Engineer: The target is a lipocalin-like domain-containing protein from Ekhidna: MKKVLCLLAASMILLSCGKDDGPVITHEMGSWDLDSFILTNLPAEYSNNEGRIFLVNQISFGGLVFESYEITFNSDLTYERSVGVPGPDIKDNGTWELDGDDLILMSEDADQEEEYRVEQNEDDQLWWSIESQFSLVKDAIADTITQEYIDTLTDEEFFDLFDAVSVDLVYAFERQ

The starting minibinder is: MKKFEIIREKMRKINKRKIKRRAAGEISRDDEAYLEFLAESKEEILELFEELGIDAEERKEIYREAFKFFIIL

Predicted starting complex, target first:
């Protein structure tokens, strides 16, 4: 499956080489709404969370919630992004590049690159992933973390229950 | 920076409160109680941003850093 997608992408490049100077048209072009995040590639000790899906408005960190995420990829290799958060939306723009499965966003505002691995690139579905750190408890102790137990802990003891775990966080987009 | 430390401490307290209520069965994903918790906690953080004078660029950086680290029940 992935080899077939790579061969098709290479074929599209070869086919467009002799036609015109116009922009490359690919599956990822257009406007996308983030539907959900998916946790993947978890270590065995944390595997209860493998494939766990979070709708975009269900993830928060300390009151920082994300209400929406829209991104548009243009044929001139520019992008526009708007992230809905409490208060004014966070917007940025820049250029994008897809080299094989490696998607690179170069924001003009932040002077920073973002690198993602494209997992699915279909007409109606665009999935990409990035290695991310999640604070997780081990599967073995998850059921022991009750309100009564938490009440016995200092803040530092409480946060020490969670391990920093590298996962692949999938952004699952749907076309607008 | 002192104000970013104040924000981090508030966020840590909000997150502990979320996990404790979830462990108590008082909120779950998707339910109205969780949505109410989200609304209350975002009001707390927005009030803190206003009190500390967090500008638009600082807000962007705060959210960018939050995307790097998530805490899950």
């Amino acid at each position: 499956m992935k080899k077939v997608l790579c061969l098709l992408a290479a074929s599209m490049i070869l086919l467009s080489c002799g036609k015109d100077d116009g922009p490359v048209i690919t599956h990822e072009m257009g406007s996308w709404d983030l539907d959900s995040f998916i946790l993947t590639n978890l270590p065995a000790e944390y595997s209860n969370n493998e494939g766990r899906i979070f709708l975009v408005n269900q993830i928060s960190f300390g009151g920082l919630v994300f209400e929406s995420y829209e991104i548009t990829f243009n044929s001139d290799l520019t992008y526009e992004r708007s992230v809905g958060v409490p208060g004014p939306d966070i917007k940025d723009n820049g250029t994008w590049e897809l080299d094989g499965d490696d998607l690179i966003l170069m924001s003009e505002d932040a002077d920073q690159e973002e690198e993602y691995r494209v997992e699915q690139n279909e007409d109606d579905q665009l999935w990409w992933s990035i290695e991310s750190q999640f604070s997780l408890v081990k599967d073995a102790i998850a059921d022991t973390i009750t309100q009564e137990y938490i009440d016995t802990l200092t803040d530092e003891e409480f946060f020490d229950l969670f391990d920093a775990v590298s996962v692949d966080l999938v952004y699952a987009f749907e076309r607008q | 920076m002192k104000k970013f430390e104040i924000i981090r401490e508030k966020m840590r307290k909000i997150n502990k409160r979320k996990i404790k209520r979830r462990a108590a069965g008082e909120i779950s994903r998707d339910d109205e109680a969780y949505l109410e918790f989200l609304a209350e906690s975002k009001e707390e953080i927005l009030e803190l941003f206003e009190e500390l004078g967090i500008d638009a660029e600082e807000r962007k950086e705060i959210y960018r850093e939050a995307f790097k680290f998530f805490i899950i029940l």

Analyst: All structures and outcomes here are computed predictions, untested by experiment.

Engineer: Binder I71, in the tail loop, rests against target S135 and F162. Is the I71A mutant predicted to bind worse?

Analyst: Yes, worse. Alanine only grazes target S60 and F61, and is probably too short to reach F162.

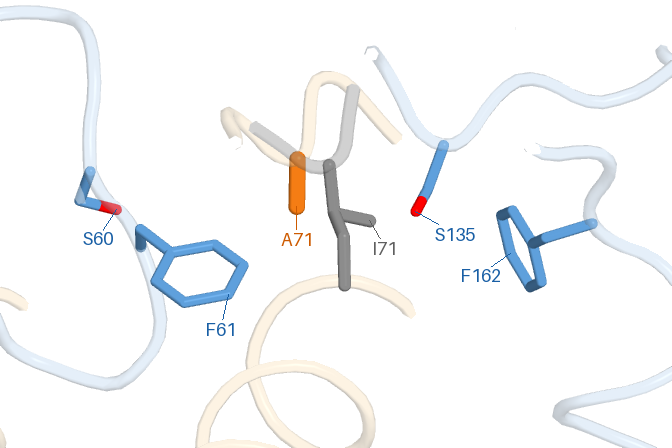
I71A, old side chain gray and new orange, with target S60, F61, S135 and F162 in blue. Only one of the repeated predictions is pictured each time, with dashes for its possible hydrogen bonds; the discussion ignores those that don't recur across predictions.

Engineer: In helix 1, binder K16 forms a salt bridge with target D155 and touches F158. What does K16V do to engagement?

Analyst: Predicted engagement is weaker. The pose changes and valine finds no lasting contact, suggesting that this site needs length and positive charge.

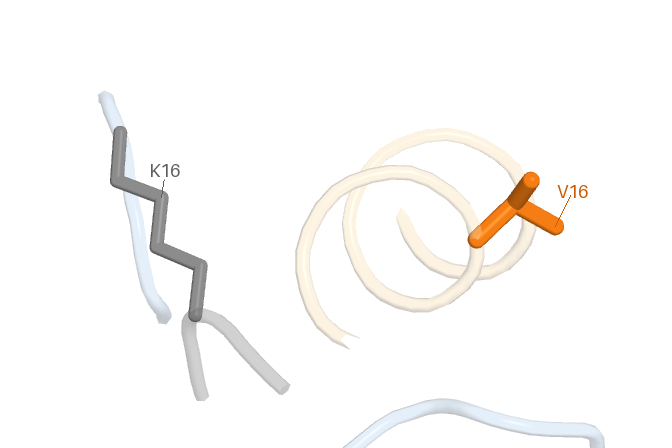
K16V, with the old binder laid onto the new pose.

Engineer: Binder K18, also in helix 1, hydrogen-bonds to the backbone of target S60. Could K18N weaken the interaction?

Analyst: Yes, it is expected to weaken it greatly. No reliable pose emerges, and that one bond hardly explains so large an effect.

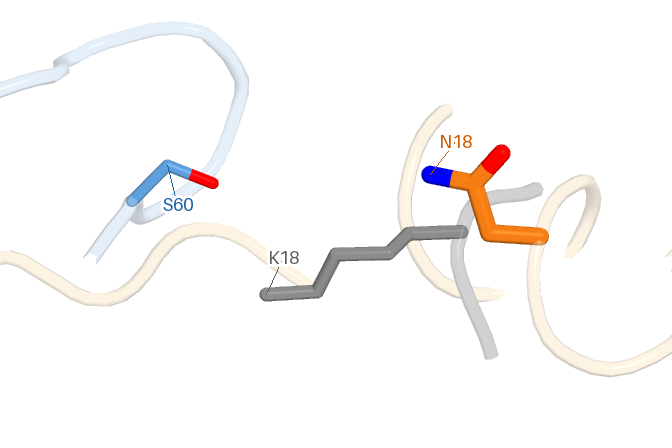
K18N laid onto the earlier pose, with target S60.

Engineer: Binder M11 touches target F61, G62 and L64, D30 hydrogen-bonds to target Q58, and F69 grazes target F61 and Q133. Binder F70 meets target I59, F134 and L169 and pairs backbones with S135. Would M11E+D30Q+F69L+F70Y hurt the grip?

Analyst: Yes, modelled binding weakens. The pose is uncertain, and no single replacement can be blamed.

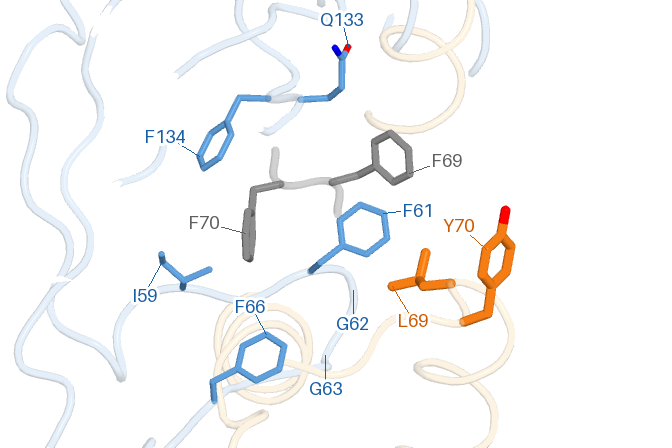
F70Y and F69L laid onto the earlier pose, with target I59, F61, Q133 and F134.

Engineer: Binder A23 touches target T146, Y34 bonds to target Q58, F49 leans on target L64, and A66 skims target F61, L64 and F66. Is A23M+Y34H+F49Y+A66I going to bind worse?

Analyst: Yes, far worse in the prediction. With changes across all three helices and no dependable pose, the cause stays open.

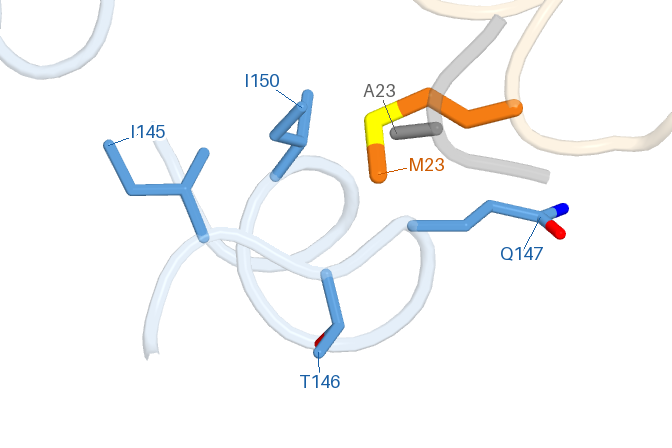
A23M with target I145, T146, Q147 and I150.

Engineer: Back to binder I71, against target S135 and F162. Predict the consequence of I71E.

Analyst: Weaker engagement is expected. Glutamate keeps target S135 but loses F162, as alanine does. Despite new contacts elsewhere, this position seems to prefer a sizeable hydrophobic side chain.

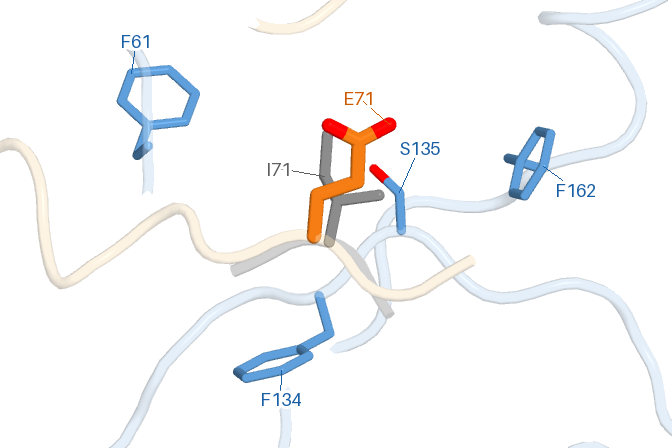
I71E with target F61, F134, S135 and F162.

Engineer: Binder N15, in helix 1, only brushes target S60 and G62. Could N15G weaken the interaction?

Analyst: Yes, a large loss is predicted, with no trustworthy pose. Those light contacts explain little, though flexible glycine may destabilize the helix.

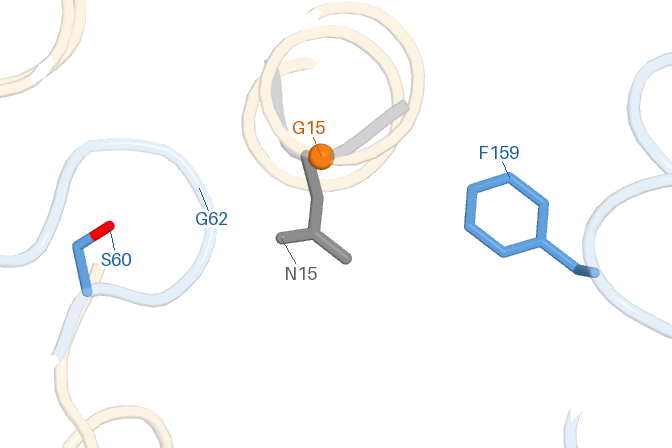
N15G laid onto the earlier pose, with target S60, G62 and F159.

Engineer: The baseline is still the starting design, whose F49 in helix 2 leans on target L64. Would F49Y alone hurt the grip?

Analyst: No, it improves predicted binding and joins the baseline. Tyrosine only brushes target L64 and P86, so contacts don't explain the gain. Its earlier companions evidently masked a useful replacement.

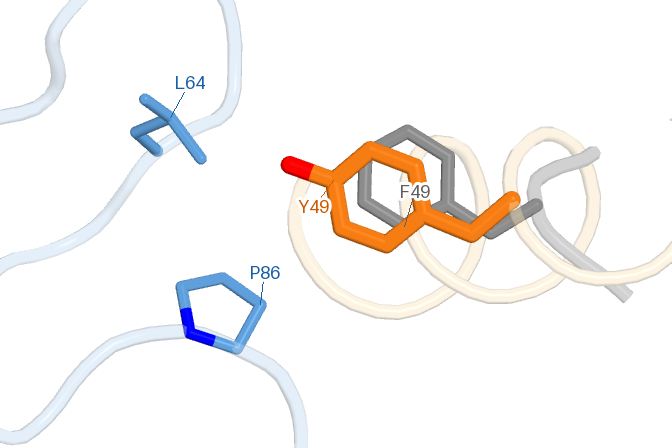
F49Y with target L64 and P86.

Engineer: Binder D30, in the loop after helix 1, now just grazes target Q58. Is D30L going to bind worse?

Analyst: Yes, it is computed to be far worse, with no settled pose. The loop may need a polar side chain beside that glutamine.

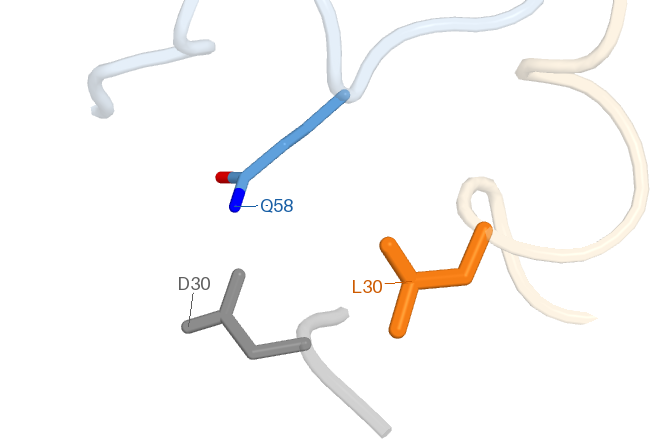
D30L laid onto the earlier pose, with target Q58.

Engineer: Binder R12 touches target F159, L46 touches target P86, and I71 meets target S135, F159 and F162. Binder I72 contacts target F54 and F134 and pairs backbones with S135. Predict the effect of R12N+L46R+I71E+I72L.

Analyst: Much weaker engagement is expected. N12 keeps target F159, but R46 only skims target P86, E71 moves to target I59, and L72 holds nothing steadily. The disrupted tail may contribute, since I71E is also unfavorable alone.

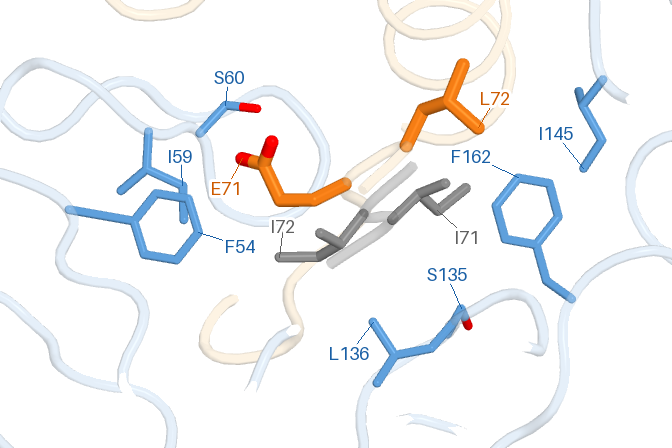
I71E and I72L with target F54, I59, S135 and F162.

Engineer: Binder D30 grazes target Q58, while K42 salt-bridges target E67 and touches P86. In helix 3, binder R59 bonds to the target backbone at P86 and P88, and F67 nestles among target F37, F61, F66 and L169. Could D30Q+K42G+R59Q+F67Y weaken the interaction?

Analyst: Unlikely; predicted binding stays similar, and the baseline stands. Q30 rests on target Q58 and Y67 keeps target F61 and F66. The salt bridge and backbone bonds vanish, so they may be dispensable or compensated.

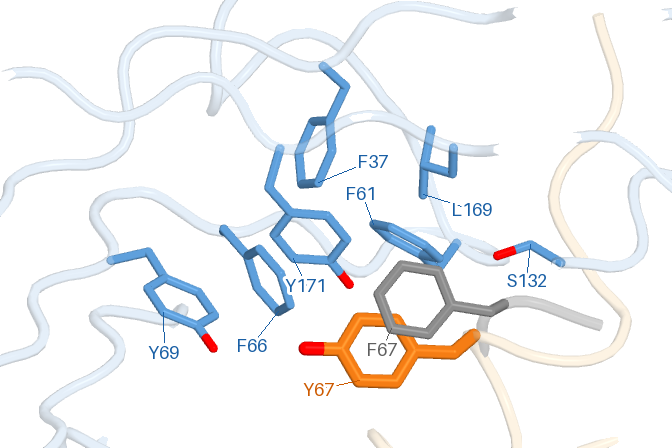
F67Y with target F37, F61, F66 and L169.

Engineer: Binder I72 lies against target F54 and F134, its backbone bonded to S135. Would I72S hurt the grip?

Analyst: Yes, modelled binding weakens sharply, leaving no reliable pose. Small, polar serine probably cannot cover those aromatic rings.

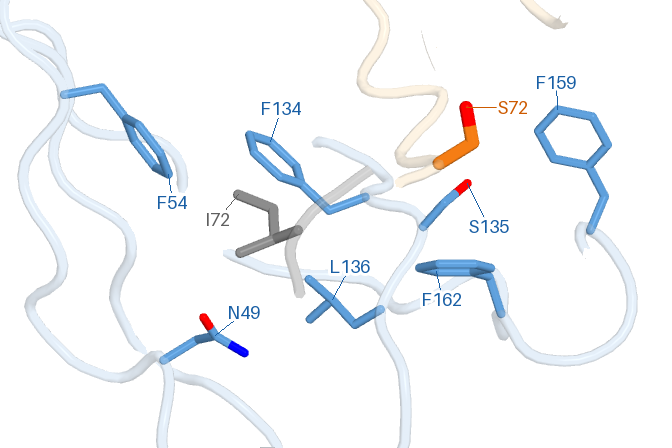
I72S laid onto the earlier pose, with target F54, F134 and S135.

Engineer: Binder S41, in helix 2, scarcely reaches target G63. Is S41D going to bind worse?

Analyst: Yes, far worse by prediction. The pose is uncertain, but a larger, charged group may fit poorly beside that target loop.

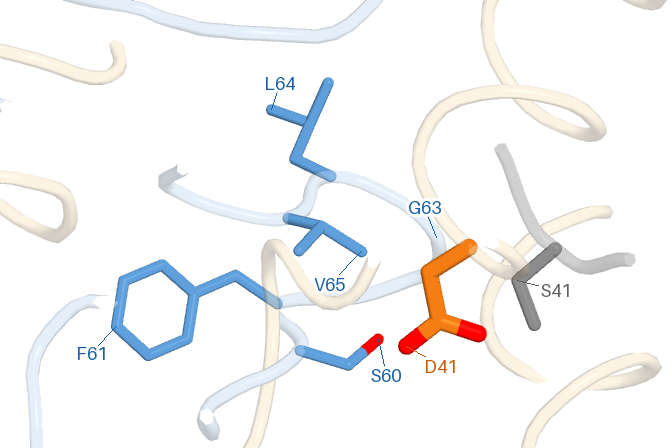
S41D laid onto the earlier pose, with target G63, L64 and V65.

Engineer: Binder K16 meets target D155 and F158, and K18 grazes target S60. Binder R29 bonds to target I53's backbone near the like-charged R52, and binder I72 contacts target F54, F134 and S135. Predict the consequence of K16R+K18E+R29Y+I72L.

Analyst: Much stronger engagement is predicted, and this becomes the baseline. R16 keeps both partners and adds hydrogen bonds to the target backbone at I150, L153 and T154. E18 still grazes target S60, and Y29 lies against target F54. L72 meets target N49, F54 and L136, keeping the S135 bond. Arginine's extra hydrogen-bond donors and reduced repulsion near target R52 plausibly help, but no replacement is isolated.

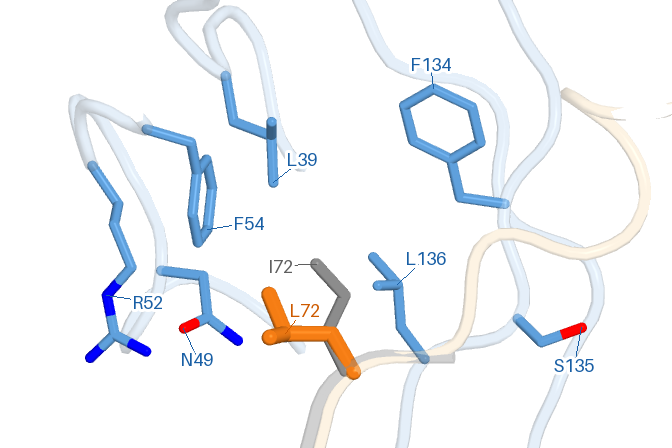
I72L with target N49, F54, S135 and L136.

Engineer: Binder I14 touches target G62 and G63, Y34 bonds to the target backbone at Q58 and S60, and Y49 brushes target L64. Binder F67 sits among target F37, F61, F66, F134 and L169. Could I14V+Y34K+Y49M+F67M weaken the interaction?

Analyst: Yes, a severe loss is expected. The pose shifts and M49 has no stable partner. On the target, V14 keeps only G62, K34 only Q58, and M67 only F66. Losing three aromatic rings together may undermine the packing.

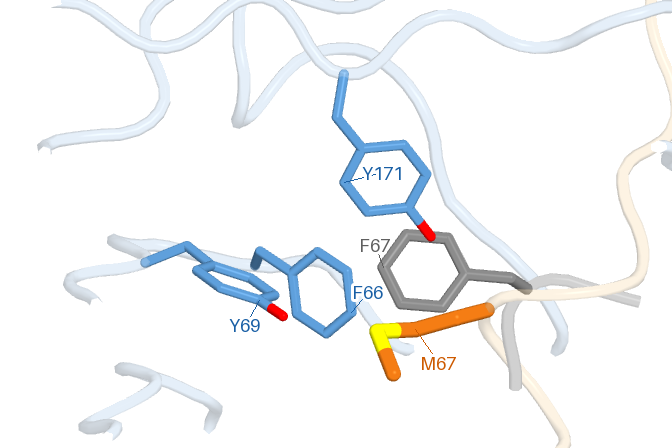
F67M with target F66, Y69 and Y171, the old binder laid onto the new pose.

Engineer: Binder R12 and N15 touch target F159, and N15 also bonds to target G62's backbone. Binder F69 skims target F61 and G62, and L73 touches target I145. Would R12V+N15M+F69H+L73I hurt the grip?

Analyst: Yes, predicted binding weakens greatly. On the target, V12 touches D155 and F159, M15 touches F61, G62 and F159, H69 grazes F61 and Q133, and I73 adds V137. The added packing may not repay the hydrogen bond lost at binder position 15, though the cause isn't isolated.

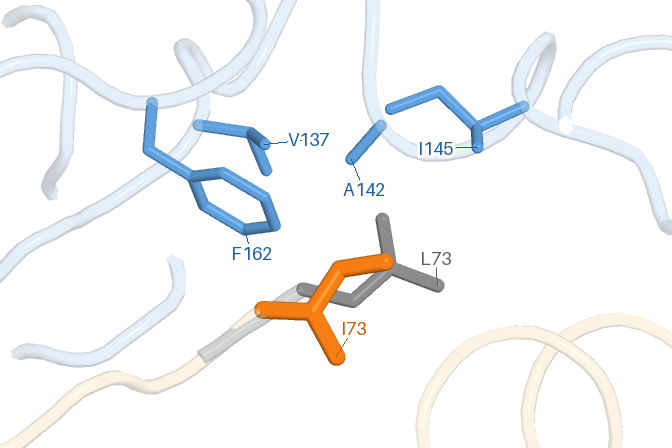
L73I with target V137, A142, I145 and F162.

Engineer: Which design is best overall?

Analyst: The one carrying K16R+K18E+R29Y+F49Y+I72L, predicted to bind far better than the start, with a confident pose: MKKFEIIREKMRKINRREIKRRAAGEISYDDEAYLEFLAESKEEILELYEELGIDAEERKEIYREAFKFFILL

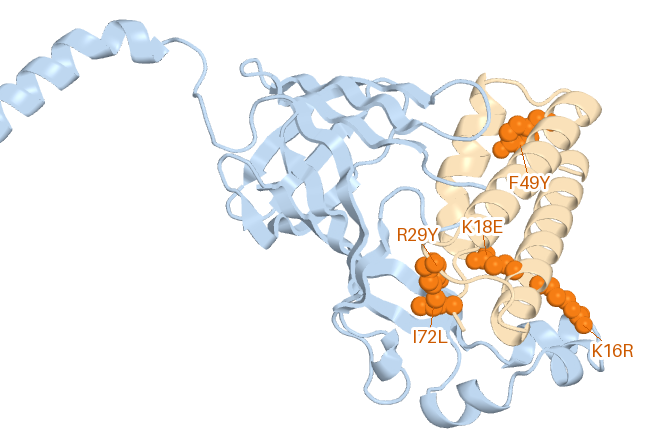
The final complex, target pale blue and binder pale orange, with changed side chains as orange spheres.

Engineer: What does this target want from a binder?

Analyst: The predictions favor large hydrophobic side chains at binder positions 67 and 70 to 72, covering the target's phenylalanines while the tail pairs backbones with target S135. They favor a long, positive residue at binder position 16, facing target D155, and tyrosine at 49. Binder Y29 near target R52 and Y34 beside target Q58 also look suitable, though that evidence comes from combined replacements.

They favor keeping binder N15, S41 and a polar residue at 30. The binder changes to avoid are a small or charged side chain at 71, serine at 72, valine at 16 and asparagine at 18. Even a residue that hardly meets the target may be costly to replace.